Mutations in a minibinder against a Streptomyces DUF6461 domain-containing protein

The target is a DUF6461 domain-containing protein from Streptomyces.

Target sequence: MVDPGELFGEGWCVTLASGTVPEVLERMGVVGASGVPGGLDLATERLMDGAEEGVLLLGHEVAEGLVMVVELEGTTGWVGVDPLLLSALSSGGGTAVSACEDPNGLTVHVARDGSVLGWLDAVSGRHFGEGFGDVARDLAVVGFAEEEDGPLSGAAAEADGAGRALLAMRALTGAELETEDFSGPWTGGVTTTRP

Starting binder, the first template: MKLRKLTAEEIEELIEEMDELLDEWEEEGDATKEEVREFIDFYDEVQWQAIELGNAELLKKLKVLRFKMIRVGSKVLK

Modelled complex:
């Protein structure tokens, strides 16, 4: 299982959504995304060159019809946790999930069928949102409590916060992210949508 | 934290109050970790109510507020 803290440090957001890479990136505000061979450093250098505003979004297909989008610059907030965008990413009859870590916390945000269901605090295992009950049983398989503030068990109890976020993403989407999923190639660009 | 059901106007007023508090904290530098954690919990409840209302204008304002909240948190919660 990948460790986002080891790959990205403490500021990151990873979004999983159904679709193609160009479709998902366009829904997240990237117009005219470009492909870059190579890893995160090269993609960042090439796609941020000359850009003075916006947030870099990097997309990669991790399974047939399942796209991962990575954000590493969170000083302006995370695009992937915008409830309007996340709900839109789920509107084709699927689940869209964004996990993020910043100084305010480590959370997993969930939308399904065009609606935000809520979010999970990966440090405590507690969740928020009246719609979150729709996914609670799926999350219980990996050890999150079905009750809003119940105890962690199983794999979730043994993992740290970042590991719990990845367990939640796997439970909700079926994706088990590996280090190789972050090796590229990347398709991406800078969103011009202002906050 | 649980709040009574709020109207769109009440949420807008709270967003303005939250924005003013974040400005004060940035200027004075006097927020405690507990105060910021309580603010984040309150923000989450207000955002959830805006989601339930389906009010895109309020959600856009809350998105802008979230950026400022992250900036304050980075100075206090580290």
């Amino acid at each position: 299982m990948v460790d986002p803290g080891e790959l990205f440090g403490e500021g990151w957001c990873v979004t999983l959504a159904s679709g193609t890479v160009p479709e998902v990136l366009e829904r997240m505000g990237v117009v005219g995304a470009s492909g870059v061979p190579g890893g995160l450093d090269l993609a960042t250098e090439r796609l941020m060159d000359g850009a003075e505003e916006g947030v870099l979004l990097l997309g990669h297909e991790v399974a047939e019809g399942l796209v991962m989008v990575v954000e590493l610059e969170g000083t302006t907030g995370w695009v992937g946790v915008d409830p309007l965008l996340l709900s839109a990413l789920s509107s084709g009859g699927g689940t869209a999930v964004s996990a993020c870590e910043d100084p305010n916390g480590l959370t997993v945000h969930v939308a399904r069928d065009g609606s935000v269901l809520g979010w999970l605090d990966a440090v405590s295992g507690r969740h928020f949102g009246e719609g979150f009950g729709d996914v609670a049983r799926d999350l219980a398989v990996v050890g999150f409590a079905e009750e809003e503030d119940g105890p962690l068990s199983g794999a979730a109890a043994e993992a740290d916060g970042a590991g719990r976020a990845l367990l939640a993403m796997r439970a909700l989407t079926g994706a088990e992210l590996e280090t190789e999923d972050f090796s590229g190639p990347w398709t991406g660009g800078v969103t011009t949508t202002r906050p | 934290m649980k709040l009574r059901k709020l109207t769109a106007e009440e949420i807008e007023e709270l967003i303005e109050e939250m924005d003013e508090l974040l400005d004060e904290w940035e200027e004075e530098g006097d927020a405690t970790k507990e105060e910021v954690r309580e603010f984040i919990d309150f923000y989450d409840e207000v955002q959830w109510q805006a989601i339930e209302l389906g009010n895109a204008e309020l959600l856009k304002k809350l998105k802008v507020l979230r950026f400022k909240m992250i900036r304050v948190g980075s100075k206090v919660l580290k």

All structures and binding effects described here are computed predictions, not measurements.

Round 1. A56S + M69V changes two residues in binder helix 3: A56 rests against target L84, and M69 makes a backbone hydrogen bond to target N104. The pair is predicted to make the binder bind much worse, and the template stays. The variant has no reliable placement on the target. A polar serine may suit the leucine poorly, and β-branched valine may weaken the helix, but their effects cannot be separated.

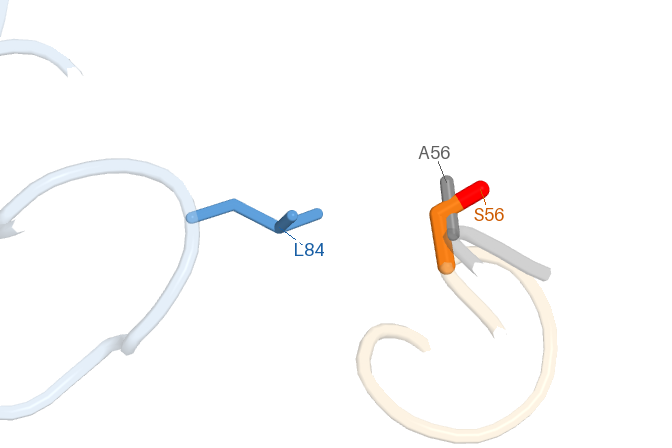
A56S beside target L84, with the old side chain gray, the new one orange and target residues blue. Only one of the repeated predictions is pictured each time, with dashes for its possible hydrogen bonds; some don't hold up in repeat predictions, and the text doesn't count them.

Round 2. K75E reverses the charge of a helix 3 residue that has no consistent contact with the target. Carrying it, the binder is severely impaired in predicted binding, so the template keeps K75. No dependable pose emerges. Contacts do not explain this, though added negative charge may be unwelcome near an acidic target.

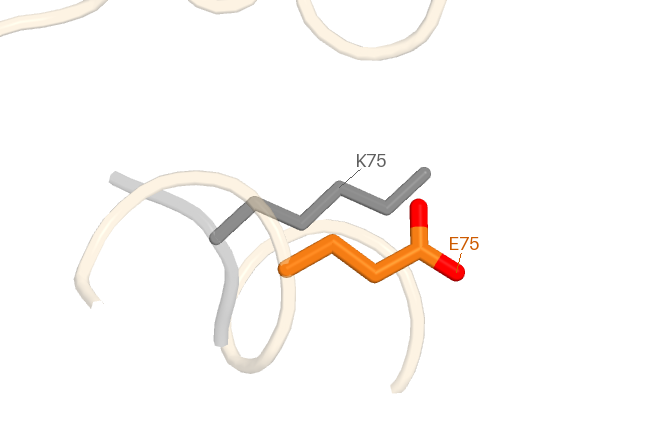
K75E, with no target residue close enough to be drawn.

Round 3. E28D + A56V + I70V alters E28 in helix 1, which has no regular target contact, A56 against target L84, and I70, which grazes target G74, G77, D102 and N104. With these mutations, predicted binding goes up, and all three enter the template. D28 stays out of the interface, V56 still meets target L84, and V70 settles against target G77. Binder K63 gains a hydrogen bond to the target T193 backbone, while binder M69 loses its bond to target N104. A closer hydrophobic fit may help, but no single mutation can be credited.

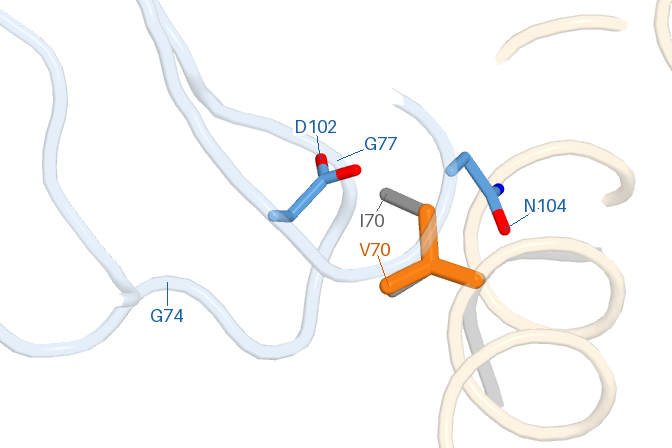
I70V among target G74, G77, D102 and N104.

Round 4. L59Y replaces a helix 3 leucine that leans on target L84. Predicted affinity goes down sharply, and the template keeps L59. The variant cannot be positioned with confidence. Tyrosine is probably too bulky or too polar for this leucine-to-leucine contact.

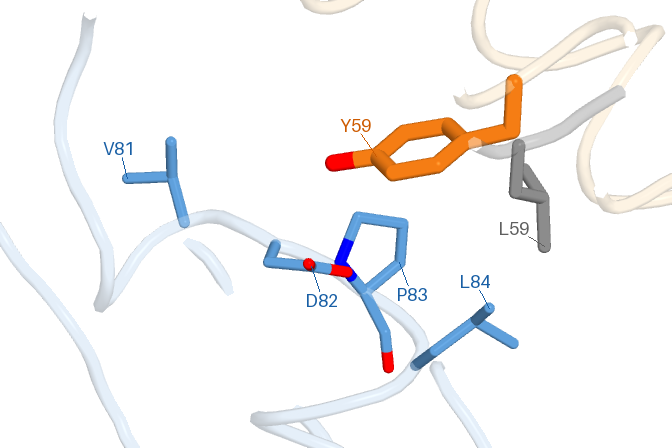
L59Y near target V81, D82, P83 and L84.

Round 5. V70Y enlarges the helix 3 residue lying against target G77. The variant is expected to surpass the template in binding, and it becomes the new template. Y70 spreads over target T76, G77, W78, D102 and N104, with a backbone hydrogen bond to N104. The wider coverage of these loops seems to outweigh binder K63 losing its salt bridge to target D82 and its bond to target T193.

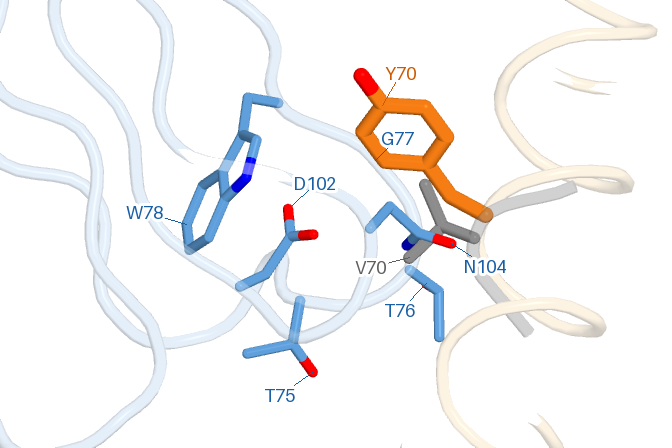
V70Y with target T75, T76, G77, W78, D102 and N104.

Round 6. Y70V + L77F removes that broadly contacting tyrosine and changes L77, in the binder's terminal loop, which touches target P103 and N104. The pair is predicted to make the binder bind better, and both are carried forward. V70 now sits against target D102 and P103, and F77 against target N104. Binder K63 regains target D82 and reaches target W78, and binder F67 meets target T75, while binder V64 leaves target P195. This design differs from the round 3 template only by L77F, so the phenylalanine accounts for the predicted gain over that design, perhaps by covering target N104 with its flat ring.

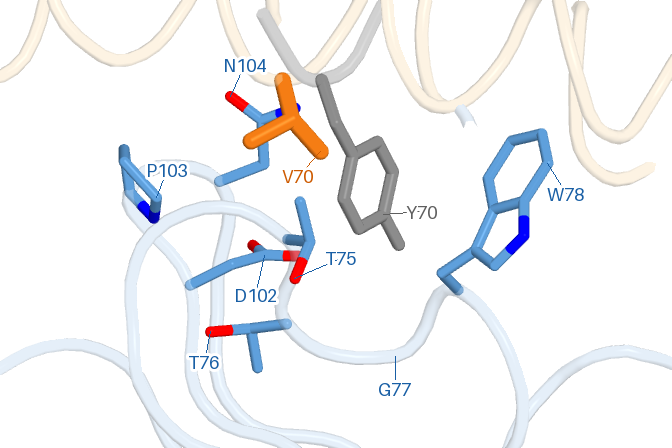
Y70V with target T75 to W78 and D102 to N104.

Round 7. G73D + F77L changes G73 in helix 3, which skims target P103 and N104, and F77, which lies against target N104. Carrying both, the binder is greatly impaired in modelled binding, and neither is kept. D73 hydrogen-bonds to target N104, but L77 has no lasting contact, and binder M69 loses its bond to N104. Giving up the ring probably costs something, and aspartate may also crowd the target loop.

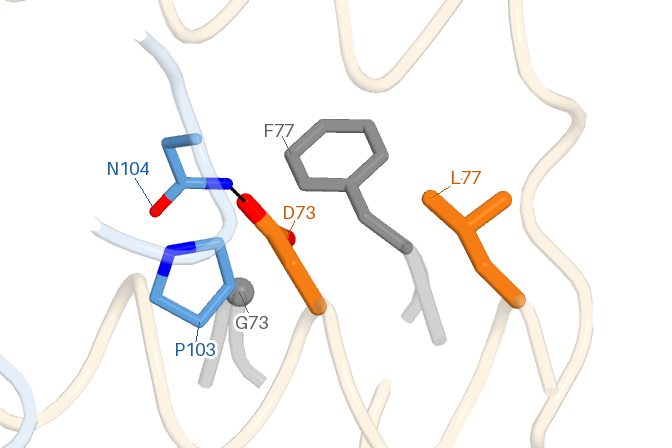
G73D + F77L beside target P103 and N104.

Round 8. D44A + R66E alters D44 in helix 2, which contacts target W119, and R66 in helix 3. That arginine forms a salt bridge with target D102, hydrogen-bonds to the target T76 backbone and rests on target V81. If both are applied, binding is predicted to go down steeply, so the template stands. A44 still touches target W119, whereas E66 loses the arginine's interactions and brings negative charge close to target D102. Repulsion is the likelier cause, although neither mutation is tested alone.

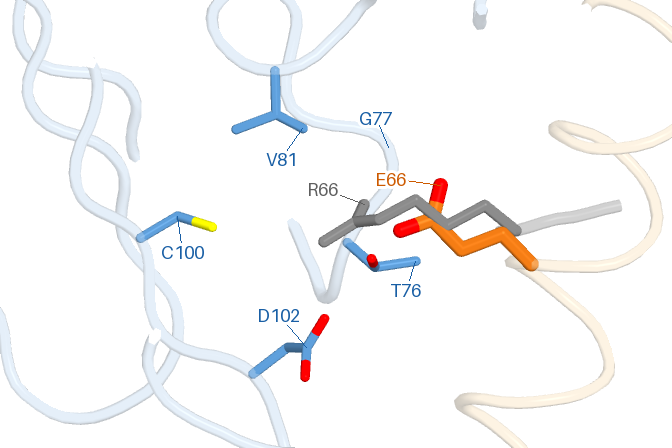
R66E near target T76, G77, V81, C100 and D102.

Round 9. K63M removes the charge of a helix 3 lysine that touches target W78 and D82, hydrogen-bonding to the W78 backbone and forming a salt bridge with D82. Predicted affinity stays about the same, and the template keeps K63. M63 lies against target D82 and P83, and binder F67 shifts from target T75 to G77 and R194. Nonpolar contact may make up for the salt bridge, which appears dispensable.

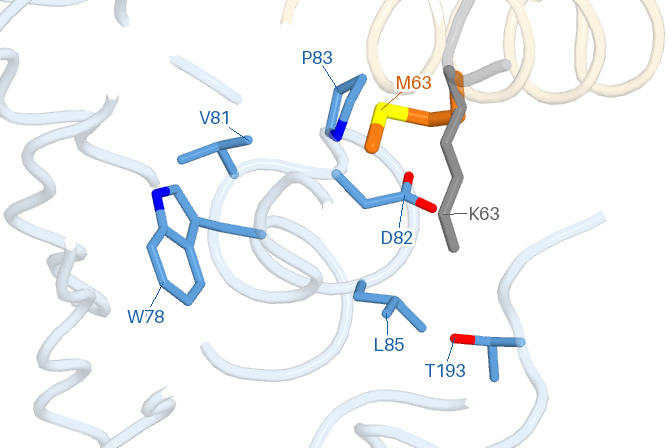
K63M with target W78, V81, D82, P83, L85 and T193.

Round 10. K63V + V64I shortens the same lysine, which contacts target W78 and D82, and enlarges its neighbour V64, which only brushes target W78. The variant is expected to roughly equal the template in binding and is not adopted. V63 still touches target D82, and I64 reaches target P195. Again, the lysine's polar bonds seem replaceable.

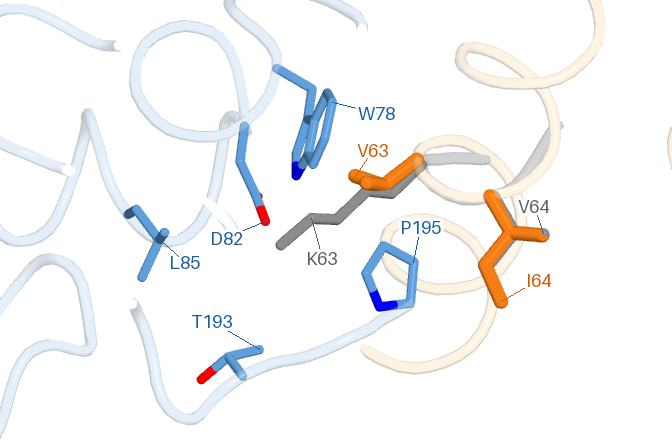
K63V + V64I with target W78, D82, L85, T193 and P195.

Round 11. V64Y puts a large ring in helix 3 where valine makes glancing contact with target W78. It is predicted to make little difference to binding, and V64 stays. Y64 finds no regular partner on the target, which suggests a tolerant position at the edge of the interface.

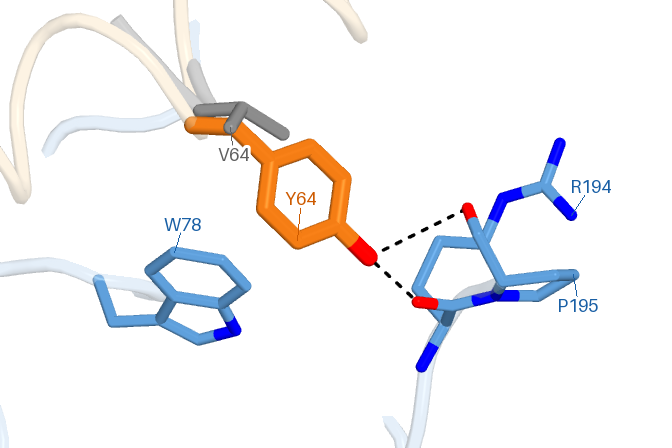
V64Y near target W78, R194 and P195.

Round 12. W48Y + F67S + V70Y changes three interface residues. W48, in helix 2, lies across target L117, W119, F128, G129 and E130; F67 contacts target T75, W78 and P195; and V70 contacts target D102 and P103. Carrying all three, the binder is heavily impaired in predicted binding, and the template is retained. No trustworthy pose is found. Since Y70 is favorable in round 5, shrinking W48 or stripping the F67 ring is the more plausible cause, though tyrosine may fit differently alongside binder F77.

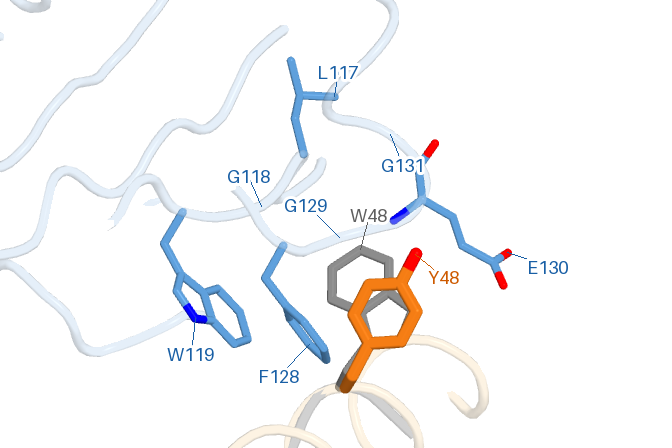
W48Y, laid onto the earlier design's pose, with target L117 to W119 and F128 to G131.

Round 13. D44P + Q47N + F67V alters D44 against target W119, Q47 in light contact with target P83 and W119, and F67 against target T75, W78 and P195. With these applied, computed binding falls a long way, and none is carried forward. The variant's position on the target is uncertain. Proline may disrupt helix 2, and valine offers much less surface than phenylalanine; either could be responsible.

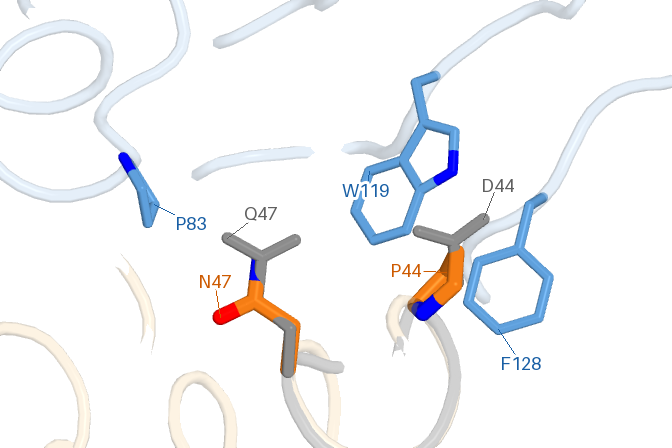
D44P + Q47N, laid onto the earlier design's pose, with target P83, W119 and F128.

Round 14. E45S shortens a helix 2 glutamate that just reaches target F128. Predicted affinity is essentially unchanged, and the template keeps E45. S45 makes no persistent contact, so the glutamate probably contributes little.

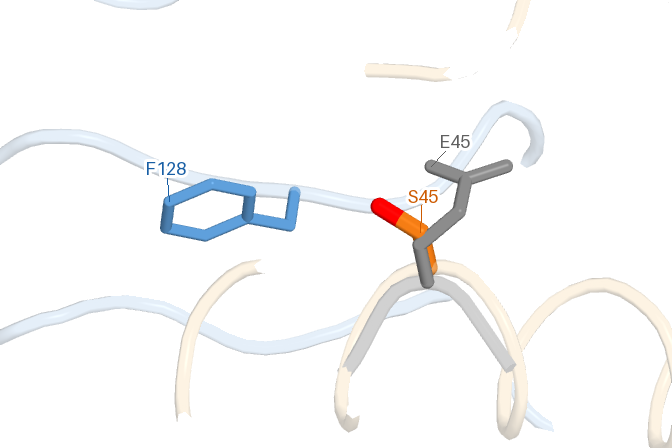
E45S beside target F128.

Round 15. I40V + E45P + G73K changes I40 in helix 2, which rests on target N104, E45 at the fringe of target F128, and G73, which skims target P103 and N104. The variant is expected to fall far short of the template in binding and is dropped. V40 loses its contact, P45 still grazes target F128, and K73 hydrogen-bonds to the target P103 backbone. Binder K63 lets go of target W78 and D82. A proline within the helix, the shorter residue 40 or crowding at 73 could each contribute.

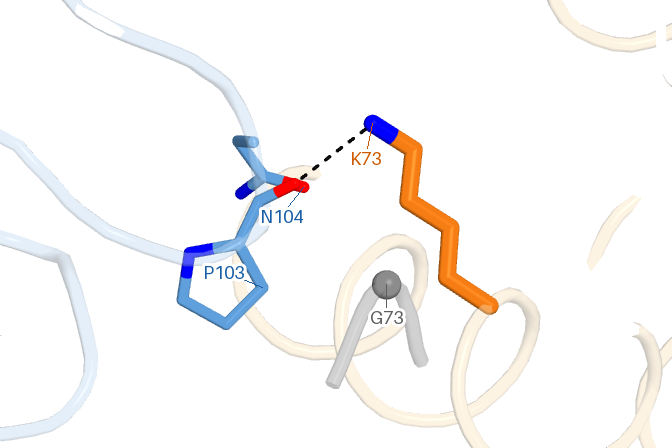
G73K beside target P103 and N104.

Round 16. M69E introduces an acid in helix 3 where methionine makes a backbone hydrogen bond to target N104. It is predicted to make the binder bind much worse, so M69 stays. The hydrogen bond survives, but binder K63, R66 and F67 slip off target W78, V81 and T75, respectively. These shifts do not clearly explain so large a drop; negative charge may be unfavorable near the loop carrying target D102.

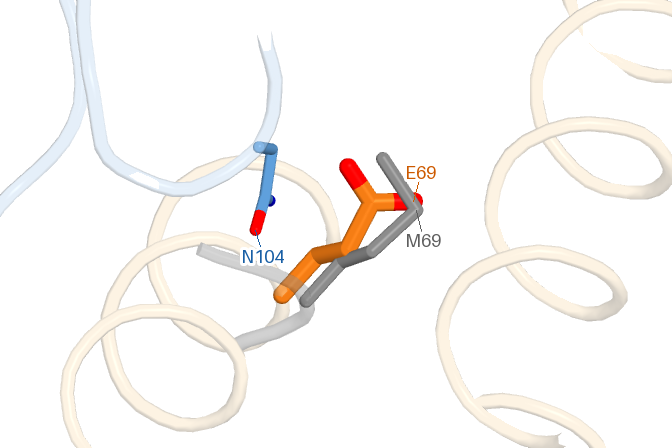
M69E beside target N104.

Round 17. F67Y adds a hydroxyl to the helix 3 ring that contacts target T75, W78 and P195. Carrying it, the binder is about unchanged in predicted binding, and the template keeps F67. Y67 has the same partners, suggesting that the ring does the work and the hydroxyl is merely tolerated.

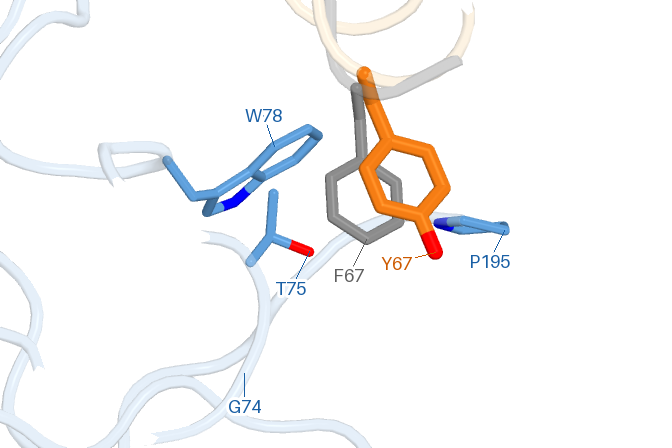
F67Y with target G74, T75, W78 and P195.

The best design overall is the round 6 template, which differs from the start by E28D + A56V + I70V + L77F. It is predicted to bind far better than the start, with a confidently modelled interface.

Final binder: MKLRKLTAEEIEELIEEMDELLDEWEEDGDATKEEVREFIDFYDEVQWQAIELGNVELLKKLKVLRFKMVRVGSKVFK

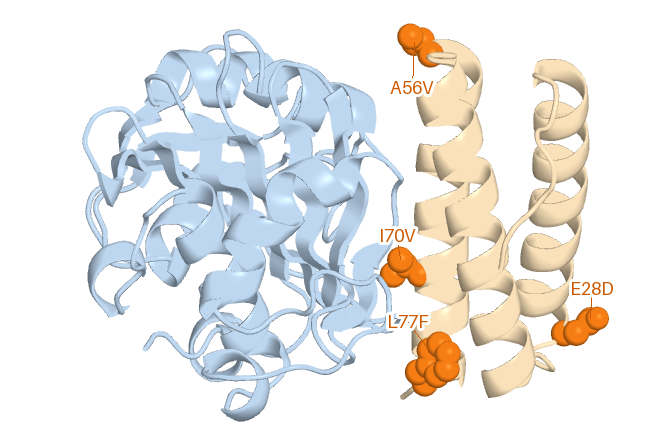
The final complex, with the target pale blue, the binder pale orange and side chains that differ from the start as orange spheres.

The predictions favor a binder that covers this target's loops and aromatic surface with nonpolar side chains from helices 2 and 3. In helix 2, binder W48 spans target L117, W119 and F128, with I51 against target P83 and V116, and I40 against target N104. Target L84 is best met by aliphatic residues such as binder V56 and L59. Binder position 67 appears to need a ring, phenylalanine or tyrosine, against target T75, W78 and P195.

Around target D102 to N104, the predictions favor binder R66 for its salt bridge, M69, and phenylalanine at 77. Position 70 takes valine in the best design, while tyrosine helps when 77 is leucine. Positions 45, 63 and 64 tolerate several substitutions without predicted gain.

The mutations to avoid are tyrosine at binder position 59 and glutamate at 69 or 75, each predicted to weaken binding sharply on its own. Glutamate at 66, charged residues at 73, prolines in helix 2 and smaller residues at 48 or 67 also look unfavorable, though they appear only in combination with other mutations.